Researcher: The target is a GST N-terminal domain-containing protein from Bermanella: MEKVASGLTLYVSDTCPYCTKVKKQVKHLNIPLTIKNLDRCHIYQKELLSGGGKAQVPCLKIDRSKGVEWVYRSEQIANYMDKKFQPKAKQRQLERASG

The starting nanobody is: EVQLVESGGGLVQPGGSLRLSCVGSGRLDSSYNVGWYRQAPGQEPEFLARITSRGSLEYADSVKGRFTISRDLAKSTVYLQMDYLKPEDTAVYYCNAINMRNYLYAWGQGTQVTVSS

Structure prediction before any mutation:
């Protein structure tokens, strides 16, 4: 059984370009998370629908101490990952450049 | 979005055939990838076959040569023809569709296939 200490699960599809972009970011930032591919397993789609309310990809499941958060927009997912996993110095550079 | 209903499952003897149907509430046209999956008790879920939005057919190695996926756009139906059935094919069979414009999935509720003497 694979466990990921980050409390993050990313639901994806191989044919979705937004999923591909988020997966590339995960690899670039070396983010420790579980990836669940909906193309291959109906159980992952049931998890996403019952937990998050719709079976849409990409979706980031965030396990928090007070409950579970489901983030469905690729832009919001990317922003969360940048803020949480970017090195401190690089994060300051990105904030200045986006200003 | 589209709703899916599977039918055609049942009890069949080894070596027999079944045809499963996945009927959509709307057209299952080039906006969708449509696939078949199965899950047996105590087993991991398994991909079987897909017809892509571009019309390509994809099959898992475990069923290639025995299963055939096809589509009837006028009836909003995707079929899975299953031949030379084995006890190992016993499972709940599901269809799904992914809308290629917004990447929403639709799922059927599943249909039981039992292959037994």
């Amino acid at each position: 059984m694979e466990k990921v200490a980050s409390g993050l699960t990313l639901y994806v599809s191989d044919t979705c370009p937004y999923c591909t972009k988020v997966k590339k970011q995960v690899k670039h930032l070396n983010i420790p998370l579980t990836i669940k591919n909906l193309d291959r397993c109906h159980i992952y789609q049931k998890e996403l629908l019952s937990g998050g309310g719709k079976a849409q990809v990409p979706c980031l499941k965030i396990d928090r101490s007070k409950g579970v958060e489901w983030v469905y927009r690729s832009e919001q997912i990317a922003n969360y990952m940048d803020k949480k996993f970017q090195p401190k110095a690089k994060q300051r550079q990105l904030e200045r450049a986006s200003g | 979005e589209v709703q899916l209903v599977e039918s055609g499952g049942g009890l069949v003897q080894p070596g027999g055939s079944l045809r499963l149907s996945c009927v959509g509430s709307g057209r299952l046209d080039s906006s969708y990838n449509v696939g078949w999956y199965r899950q047996a008790p105590g087993q991991e879920p398994e991909f079987l076959a897909r017809i892509t939005s571009r019309g390509s057919l994809e099959y898992a190695d475990s069923v290639k040569g025995r299963f055939t996926i096809s589509r009837d756009l006028a009836k909003s139906t995707v079929y899975l023809q299953m031949d030379y059935l084995k006890p190992e094919d016993t499972a709940v069979y599901y269809c799904n569709a992914i809308n290629m414009r917004n990447y929403l999935y639709a799922w059927g509720q599943g249909t039981q296939v039992t292959v037994s003497s």

Modeller: All structures and binding effects here are computed predictions, not experimental measurements.

Researcher: The first round puts isoleucine in place of the binder's Tyr105, numbering each chain sequentially. True or false: predicted binding stays about equal?

Modeller: False; it is far worse. This CDR3 tyrosine rests against the target's Ser13 and Leu38, hydrogen-bonds to Asp39's side chain and backbone, and pairs backbones with Ala55. Isoleucine yields no reliable pose, perhaps because it lacks both ring and hydroxyl. The starting design remains our template.

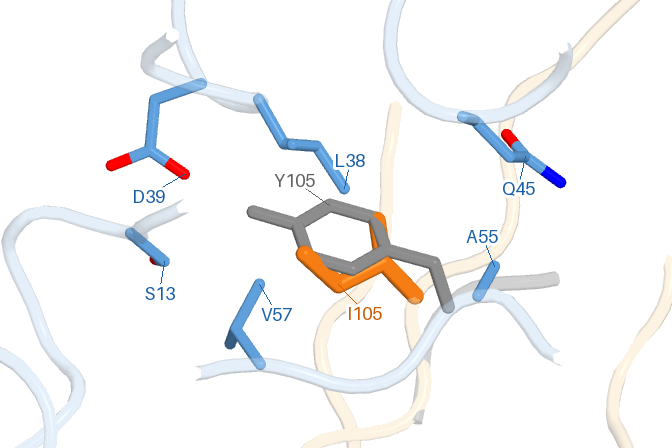
Isoleucine (orange) in place of Tyr105 (gray), with target residues including Ser13, Leu38 and Asp39 in blue. In every panel, a dashed line is a polar contact in that particular model; the discussion ignores those that don't recur across predictions.

Researcher: Can I order glutamate in place of Tyr105 without losing binding?

Modeller: No, predicted binding drops sharply, and the binder's placement is uncertain. Glutamate would bring negative charge toward the target's Asp39, probably a poor exchange for a hydrogen-bond donor.

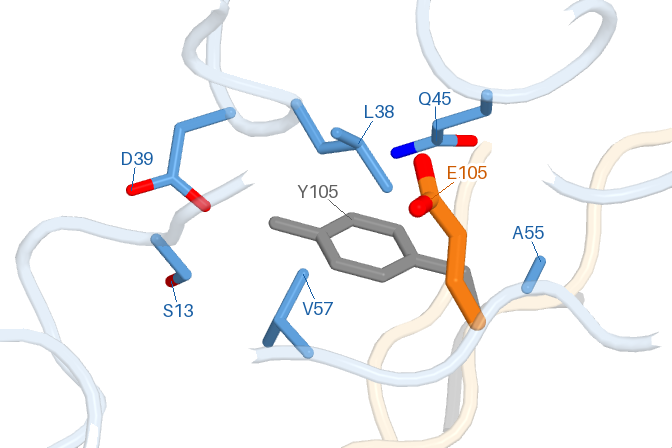
Glutamate in place of Tyr105, overlaid on the template's pose near target Ser13, Leu38 and Asp39.

Researcher: Would arginine in place of Tyr105 be a step backward?

Modeller: Yes, modelled binding worsens greatly, with no dependable pose. Arginine could in principle pair with the target's Asp39, so complementary charge seems insufficient without tyrosine's shape.

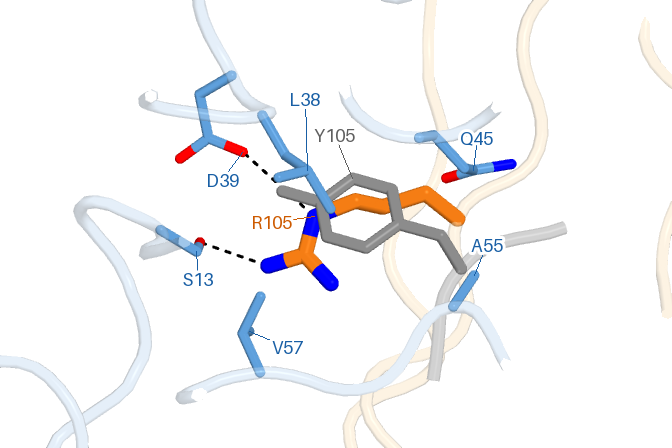
Arginine in place of Tyr105, with target Ser13, Leu38 and Asp39.

Researcher: Take isoleucine in place of Tyr103 with tryptophan in place of Leu104. Is it true that binding stays about level?

Modeller: No, it is predicted to be far worse. In the template's CDR3, Tyr103 lies against the target's Cys16, Pro17, Tyr18 and Val57 and pairs backbones with Val57, while Leu104 touches target Gln56. The variant has no convincing placement. Lost aromatic packing or added bulk could be responsible, but the two cannot be separated here.

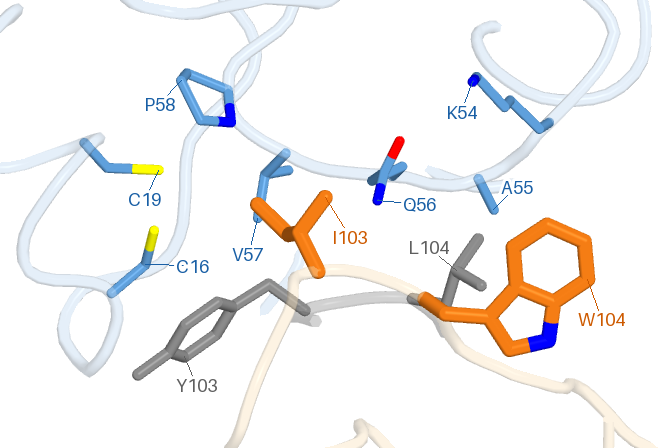
Isoleucine in place of Tyr103 and tryptophan in place of Leu104, overlaid on the template's pose near target Cys16, Gln56 and Val57.

Researcher: Is lysine in place of Arg50 safe to order?

Modeller: Yes, binding is expected to hold steady. This CDR2 arginine only grazes the target's Asp39, and lysine just brushes its Thr15. Keeping the charge at a marginal contact apparently changes little, and the template keeps arginine.

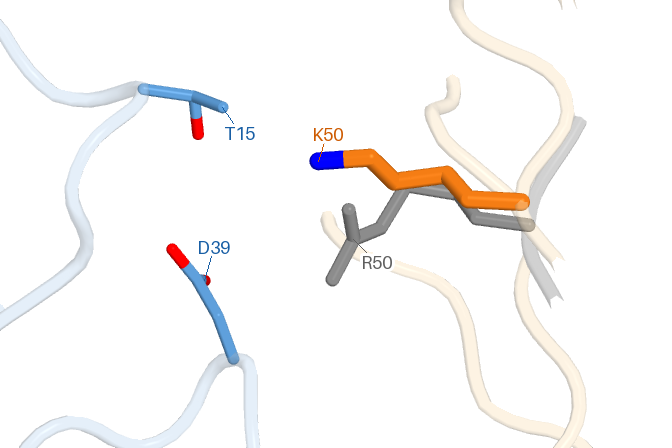
Lysine in place of Arg50, with target Thr15 and Asp39.

Researcher: Would aspartate in place of both Glu58 and Asn102 set the binder back?

Modeller: No, it is a predicted step forward, and both substitutions enter the template. Position 58, in CDR2, has no stable target contact either way. Position 102, in CDR3, keeps its backbone hydrogen bond to target Gln56. The binder's Pro45 and Trp107 lose their packing against target Cys41, so the contacts do not explain the gain.

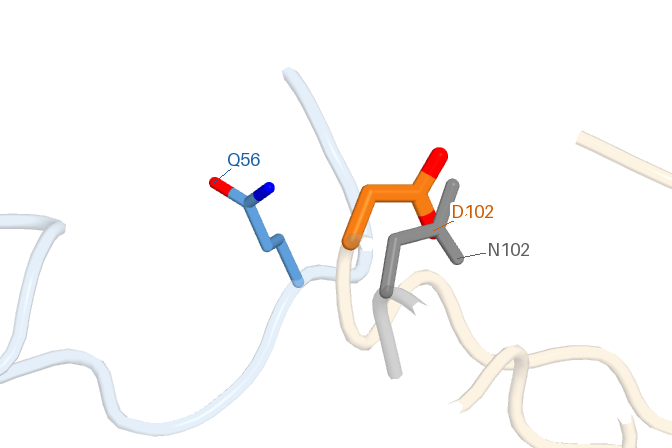
Aspartate in place of Asn102, with target Gln56.

Researcher: This round puts asparagine back in place of Asp102. True or false: it binds about as well as the template?

Modeller: False; computed binding is worse. The backbone bond to target Gln56 survives, and the binder's Pro45 regains target Cys41. However, Tyr103 loses its packing against target Val57, and Tyr105 and Trp107 lose hydrogen bonds to the target's Leu38 backbone. With Asp58 unchanged, this isolates a benefit from Asp102 in this template, possibly through how the loop sits. Aspartate stays.

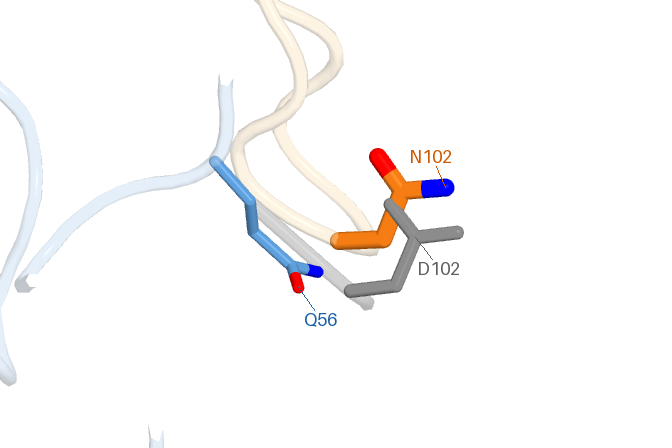
Asparagine in place of Asp102, with target Gln56.

Researcher: Can I order glutamate in place of Ile98 with phenylalanine in place of Tyr105 without worry?

Modeller: No, expect a large loss of binding; no trustworthy pose emerges. Ile98, in CDR3, lightly touches the target's Ser13, Thr15, Cys16 and Val57, where a charge may be unwelcome. Phenylalanine removes the hydroxyl from a residue that hydrogen-bonds to target Leu38 and Asp39. Either substitution could be responsible.

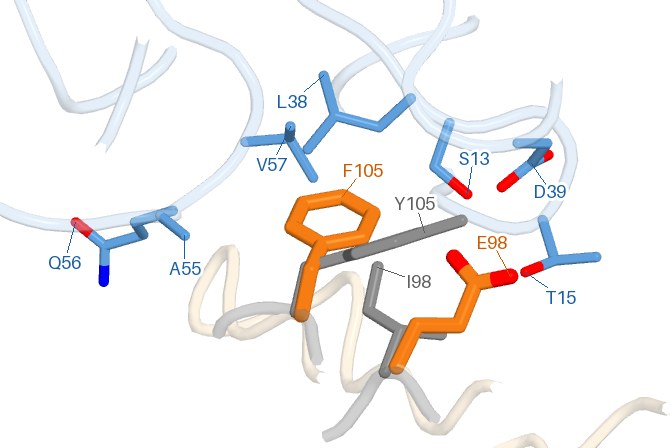
Glutamate in place of Ile98 and phenylalanine in place of Tyr105, overlaid on the template's pose near target Ser13, Thr15, Leu38 and Asp39.

Researcher: On this template, would arginine in place of Tyr105 be a step backward?

Modeller: Yes, predicted binding again falls steeply, without a settled pose. Tyrosine here bonds to the backbones of target Leu38 and Asp39, an arrangement that a long, flexible side chain probably cannot reproduce.

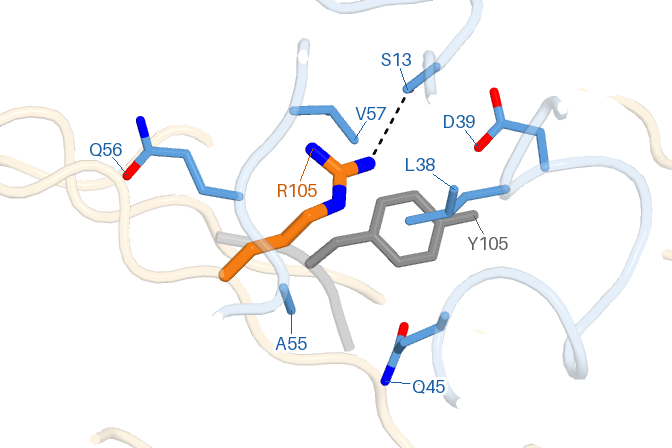
Arginine in place of Tyr105, with target Leu38, Asp39 and Ala55.

Researcher: Suppose I claim that glutamate in place of Tyr105 matches this template.

Modeller: False; it is modelled to bind far worse and cannot be placed reliably. As before, losing the ring against target Ser13 and Leu38 while adding an acid near Asp39 is a plausible cause.

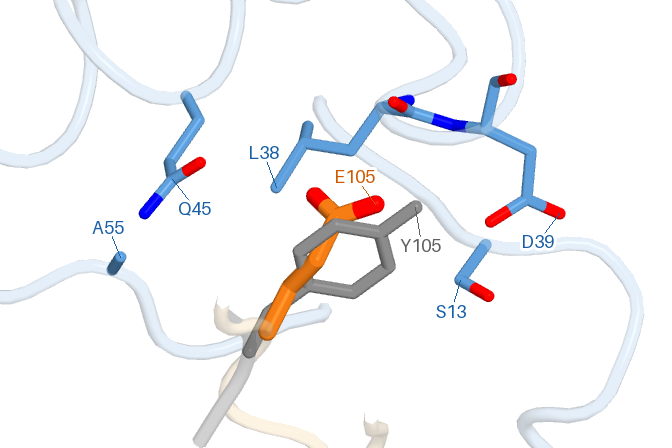
Glutamate in place of Tyr105, overlaid on the template's pose near target Leu38, Asp39 and Gln45.

Researcher: Could I order leucine in place of Tyr105 and keep binding?

Modeller: No, predicted binding is far weaker. Leucine keeps the packing against target Leu38 and the backbone pairing with Ala55, and it touches Gln45. But the Ser13 contact and the hydrogen bonds to Leu38 and Asp39 disappear, suggesting that hydrophobic packing alone is not enough.

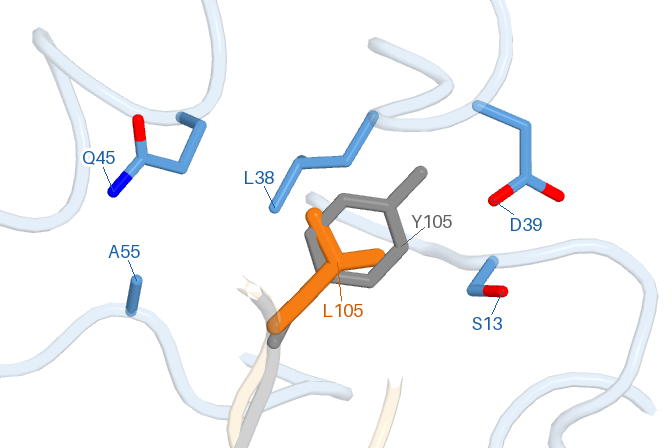
Leucine in place of Tyr105, with target Leu38, Gln45 and Ala55.

Researcher: Would valine in place of Ile98 with threonine in place of Leu104 lose ground?

Modeller: Yes, a great deal in the predictions, and the pose is unresolved. Both side chains shrink, which might withdraw position 98 from target Cys16 and its neighbours, and position 104 from target Gln56. Neither can be blamed individually.

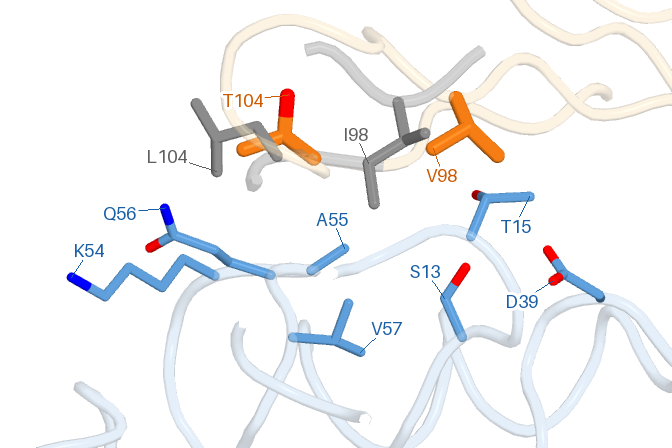
Valine in place of Ile98 and threonine in place of Leu104, with target Ser13, Thr15 and Gln56.

Researcher: True or false: asparagine in place of Ile98 leaves binding about the same?

Modeller: False; computed binding is far worse, with no credible pose. Although isoleucine only skims the target's Ser13, Thr15, Cys16 and Val57, the position matters. A polar amide may shed water there without finding compensating hydrogen bonds.

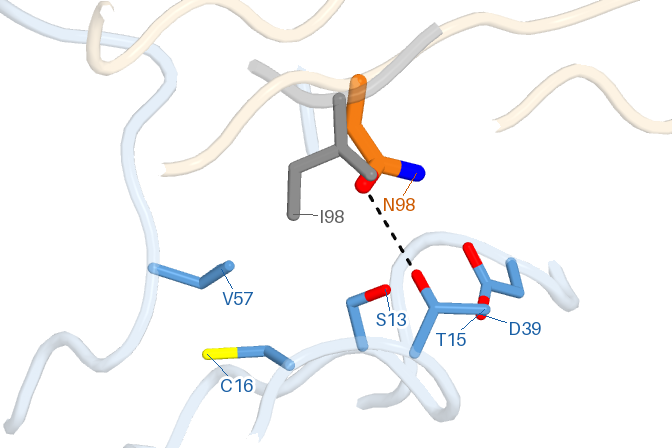
Asparagine in place of Ile98, with target Ser13, Thr15, Cys16 and Val57.

Researcher: Can I safely order serine in place of Asn96?

Modeller: No, binding is expected to drop greatly. This CDR3 asparagine grazes target Asp39, whereas serine grazes His42 and Gln45. The binder's Tyr105 loses its bond to the target's Leu38 backbone, and Trp107 loses its packing against target Asp39. Meanwhile, binder Tyr37 gains contacts with target Asp39 and Arg40, and binder Pro45 with target Cys41. Asn96 may therefore help seat the nearby aromatic residues.

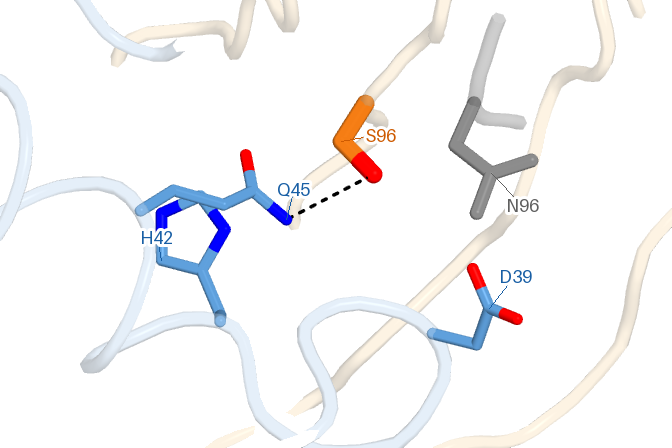
Serine in place of Asn96, with target Asp39, His42 and Gln45.

Researcher: Would arginine in place of Leu104 be a step backward?

Modeller: No, predicted binding improves, and arginine joins the template. Leucine rests against target Gln56, while arginine lies against target Lys54, and the binder's Glu1 gains a hydrogen bond to the target's Ala55 backbone. Two nearby positive charges would normally repel, so the packing of the long side chain and the new bond may outweigh that cost.

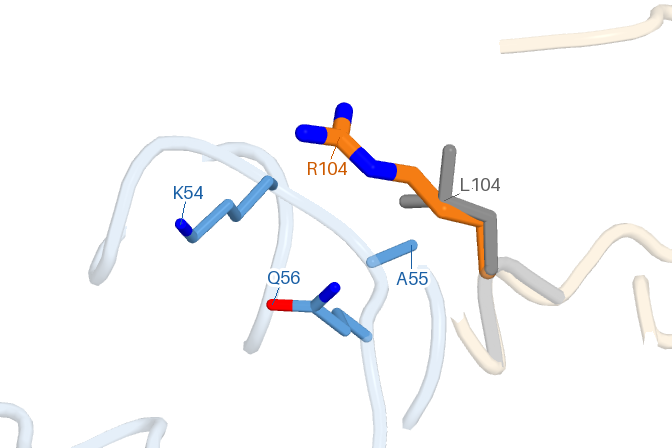
Arginine in place of Leu104, with target Lys54, Ala55 and Gln56.

Researcher: Phenylalanine in place of Tyr105, on its own, binds about as well as the template. True or false?

Modeller: False; it is predicted to bind far worse and has no reliable pose. Only the hydroxyl is removed. A ring that could lie against target Ser13, Leu38 and Gln45 remains, which points to the hydrogen bonds with Leu38 and Asp39 as crucial.

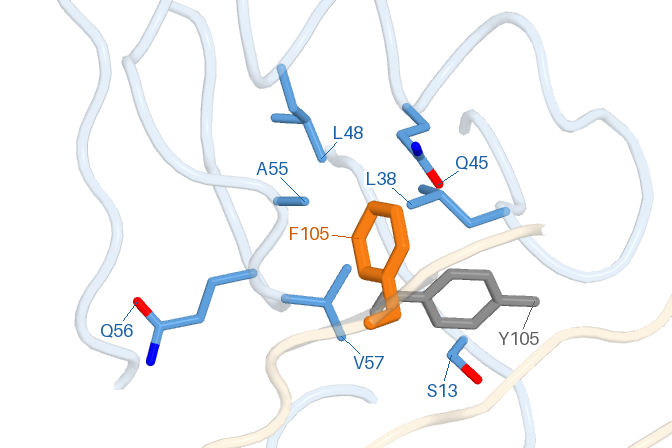
Phenylalanine in place of Tyr105, with target Ser13, Leu38 and Gln45.

Researcher: Can I order histidine in place of Tyr105 without sacrificing binding?

Modeller: No, modelled binding falls sharply, and the placement is uncertain. Histidine is aromatic and can hydrogen-bond, but it is shorter and probably cannot reach target Leu38 and Asp39 as tyrosine does.

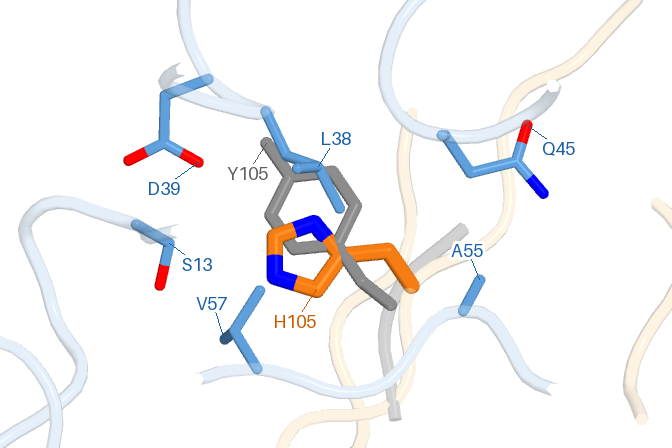
Histidine in place of Tyr105, with target Ser13, Leu38 and Asp39.

Researcher: Would leucine in place of Ile98 be a setback?

Modeller: No, it is a predicted step forward, and the template takes it. Isoleucine's glancing contacts give way to packing against target Cys16. The binder also gains a hydrogen bond from Asn33 to target Thr15, while its Tyr37 and Met100 settle against target Asp39 and Pro17, respectively. Moving the branch one carbon outward seems to improve the fit while keeping the position hydrophobic.

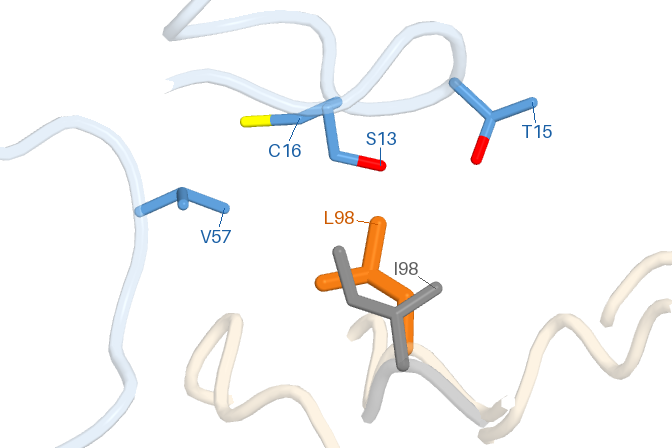
Leucine in place of Ile98, with target Ser13, Thr15, Cys16 and Val57.

Researcher: True or false: on this template, asparagine in place of Asp102 binds about equally?

Modeller: True, according to the prediction. The backbone bond to target Gln56 fades to a light touch, and Tyr103 loses its packing against target Val57. However, the binder's Arg104 gains a hydrogen bond to Gln56, which may compensate. Aspartate's earlier advantage appears to depend on its surroundings. The template is unchanged.

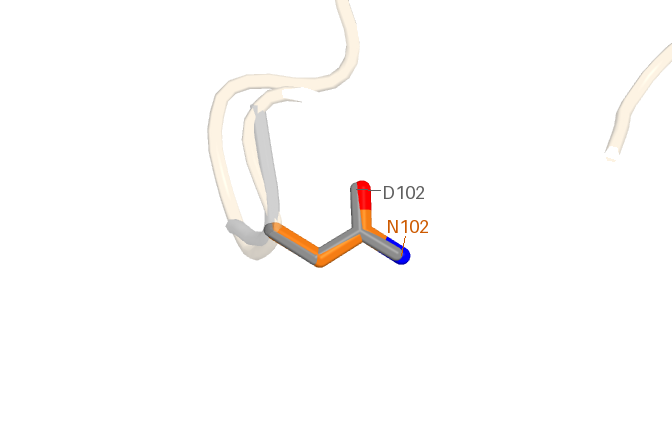
Asparagine in place of Asp102, with no target residue near enough to draw.

Researcher: Which design is best overall?

Modeller: It carries Asp58, Leu98, Asp102 and Arg104, has a confidently modelled interface, and is predicted to bind far better than the start: EVQLVESGGGLVQPGGSLRLSCVGSGRLDSSYNVGWYRQAPGQEPEFLARITSRGSLDYADSVKGRFTISRDLAKSTVYLQMDYLKPEDTAVYYCNALNMRDYRYAWGQGTQVTVSS

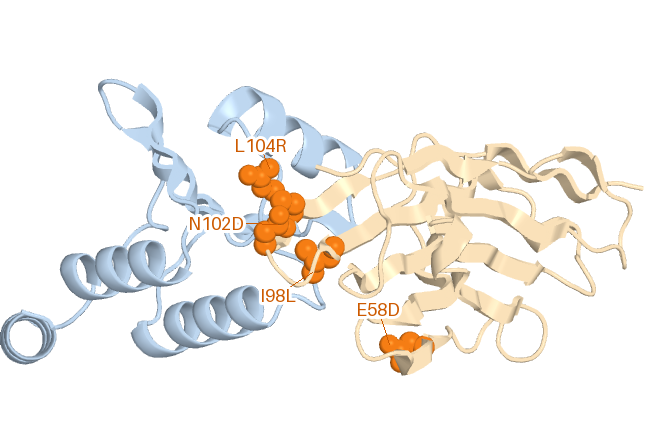
The whole final complex, with the target pale blue, the binder pale orange and side chains that differ from the start as orange spheres.

Researcher: What does this target want from a binder?

Modeller: The predictions favor a CDR3 that pairs backbones with the target's Ala55 and Val57. Position 105 needs tyrosine, apparently for both its ring against target Ser13 and Leu38 and its hydrogen bonds to Leu38 and Asp39. Tyr103 covers target Pro17, Tyr18 and Val57, although no substitution isolates its contribution. Framework residues, notably Trp107, extend the interface across target Asp39, His42 and Gln45.

They also favor hydrophobic leucine at 98 against target Cys16, long arginine at 104 along target Lys54 and Gln56, and keeping Asn96. Aspartate at 102 helps or is neutral depending on context, and position 50 accepts arginine or lysine. They argue against replacing Tyr105 even with another aromatic, making position 98 polar, or shortening Asn96 to serine, however slight the contacts at 96 and 98 first appear.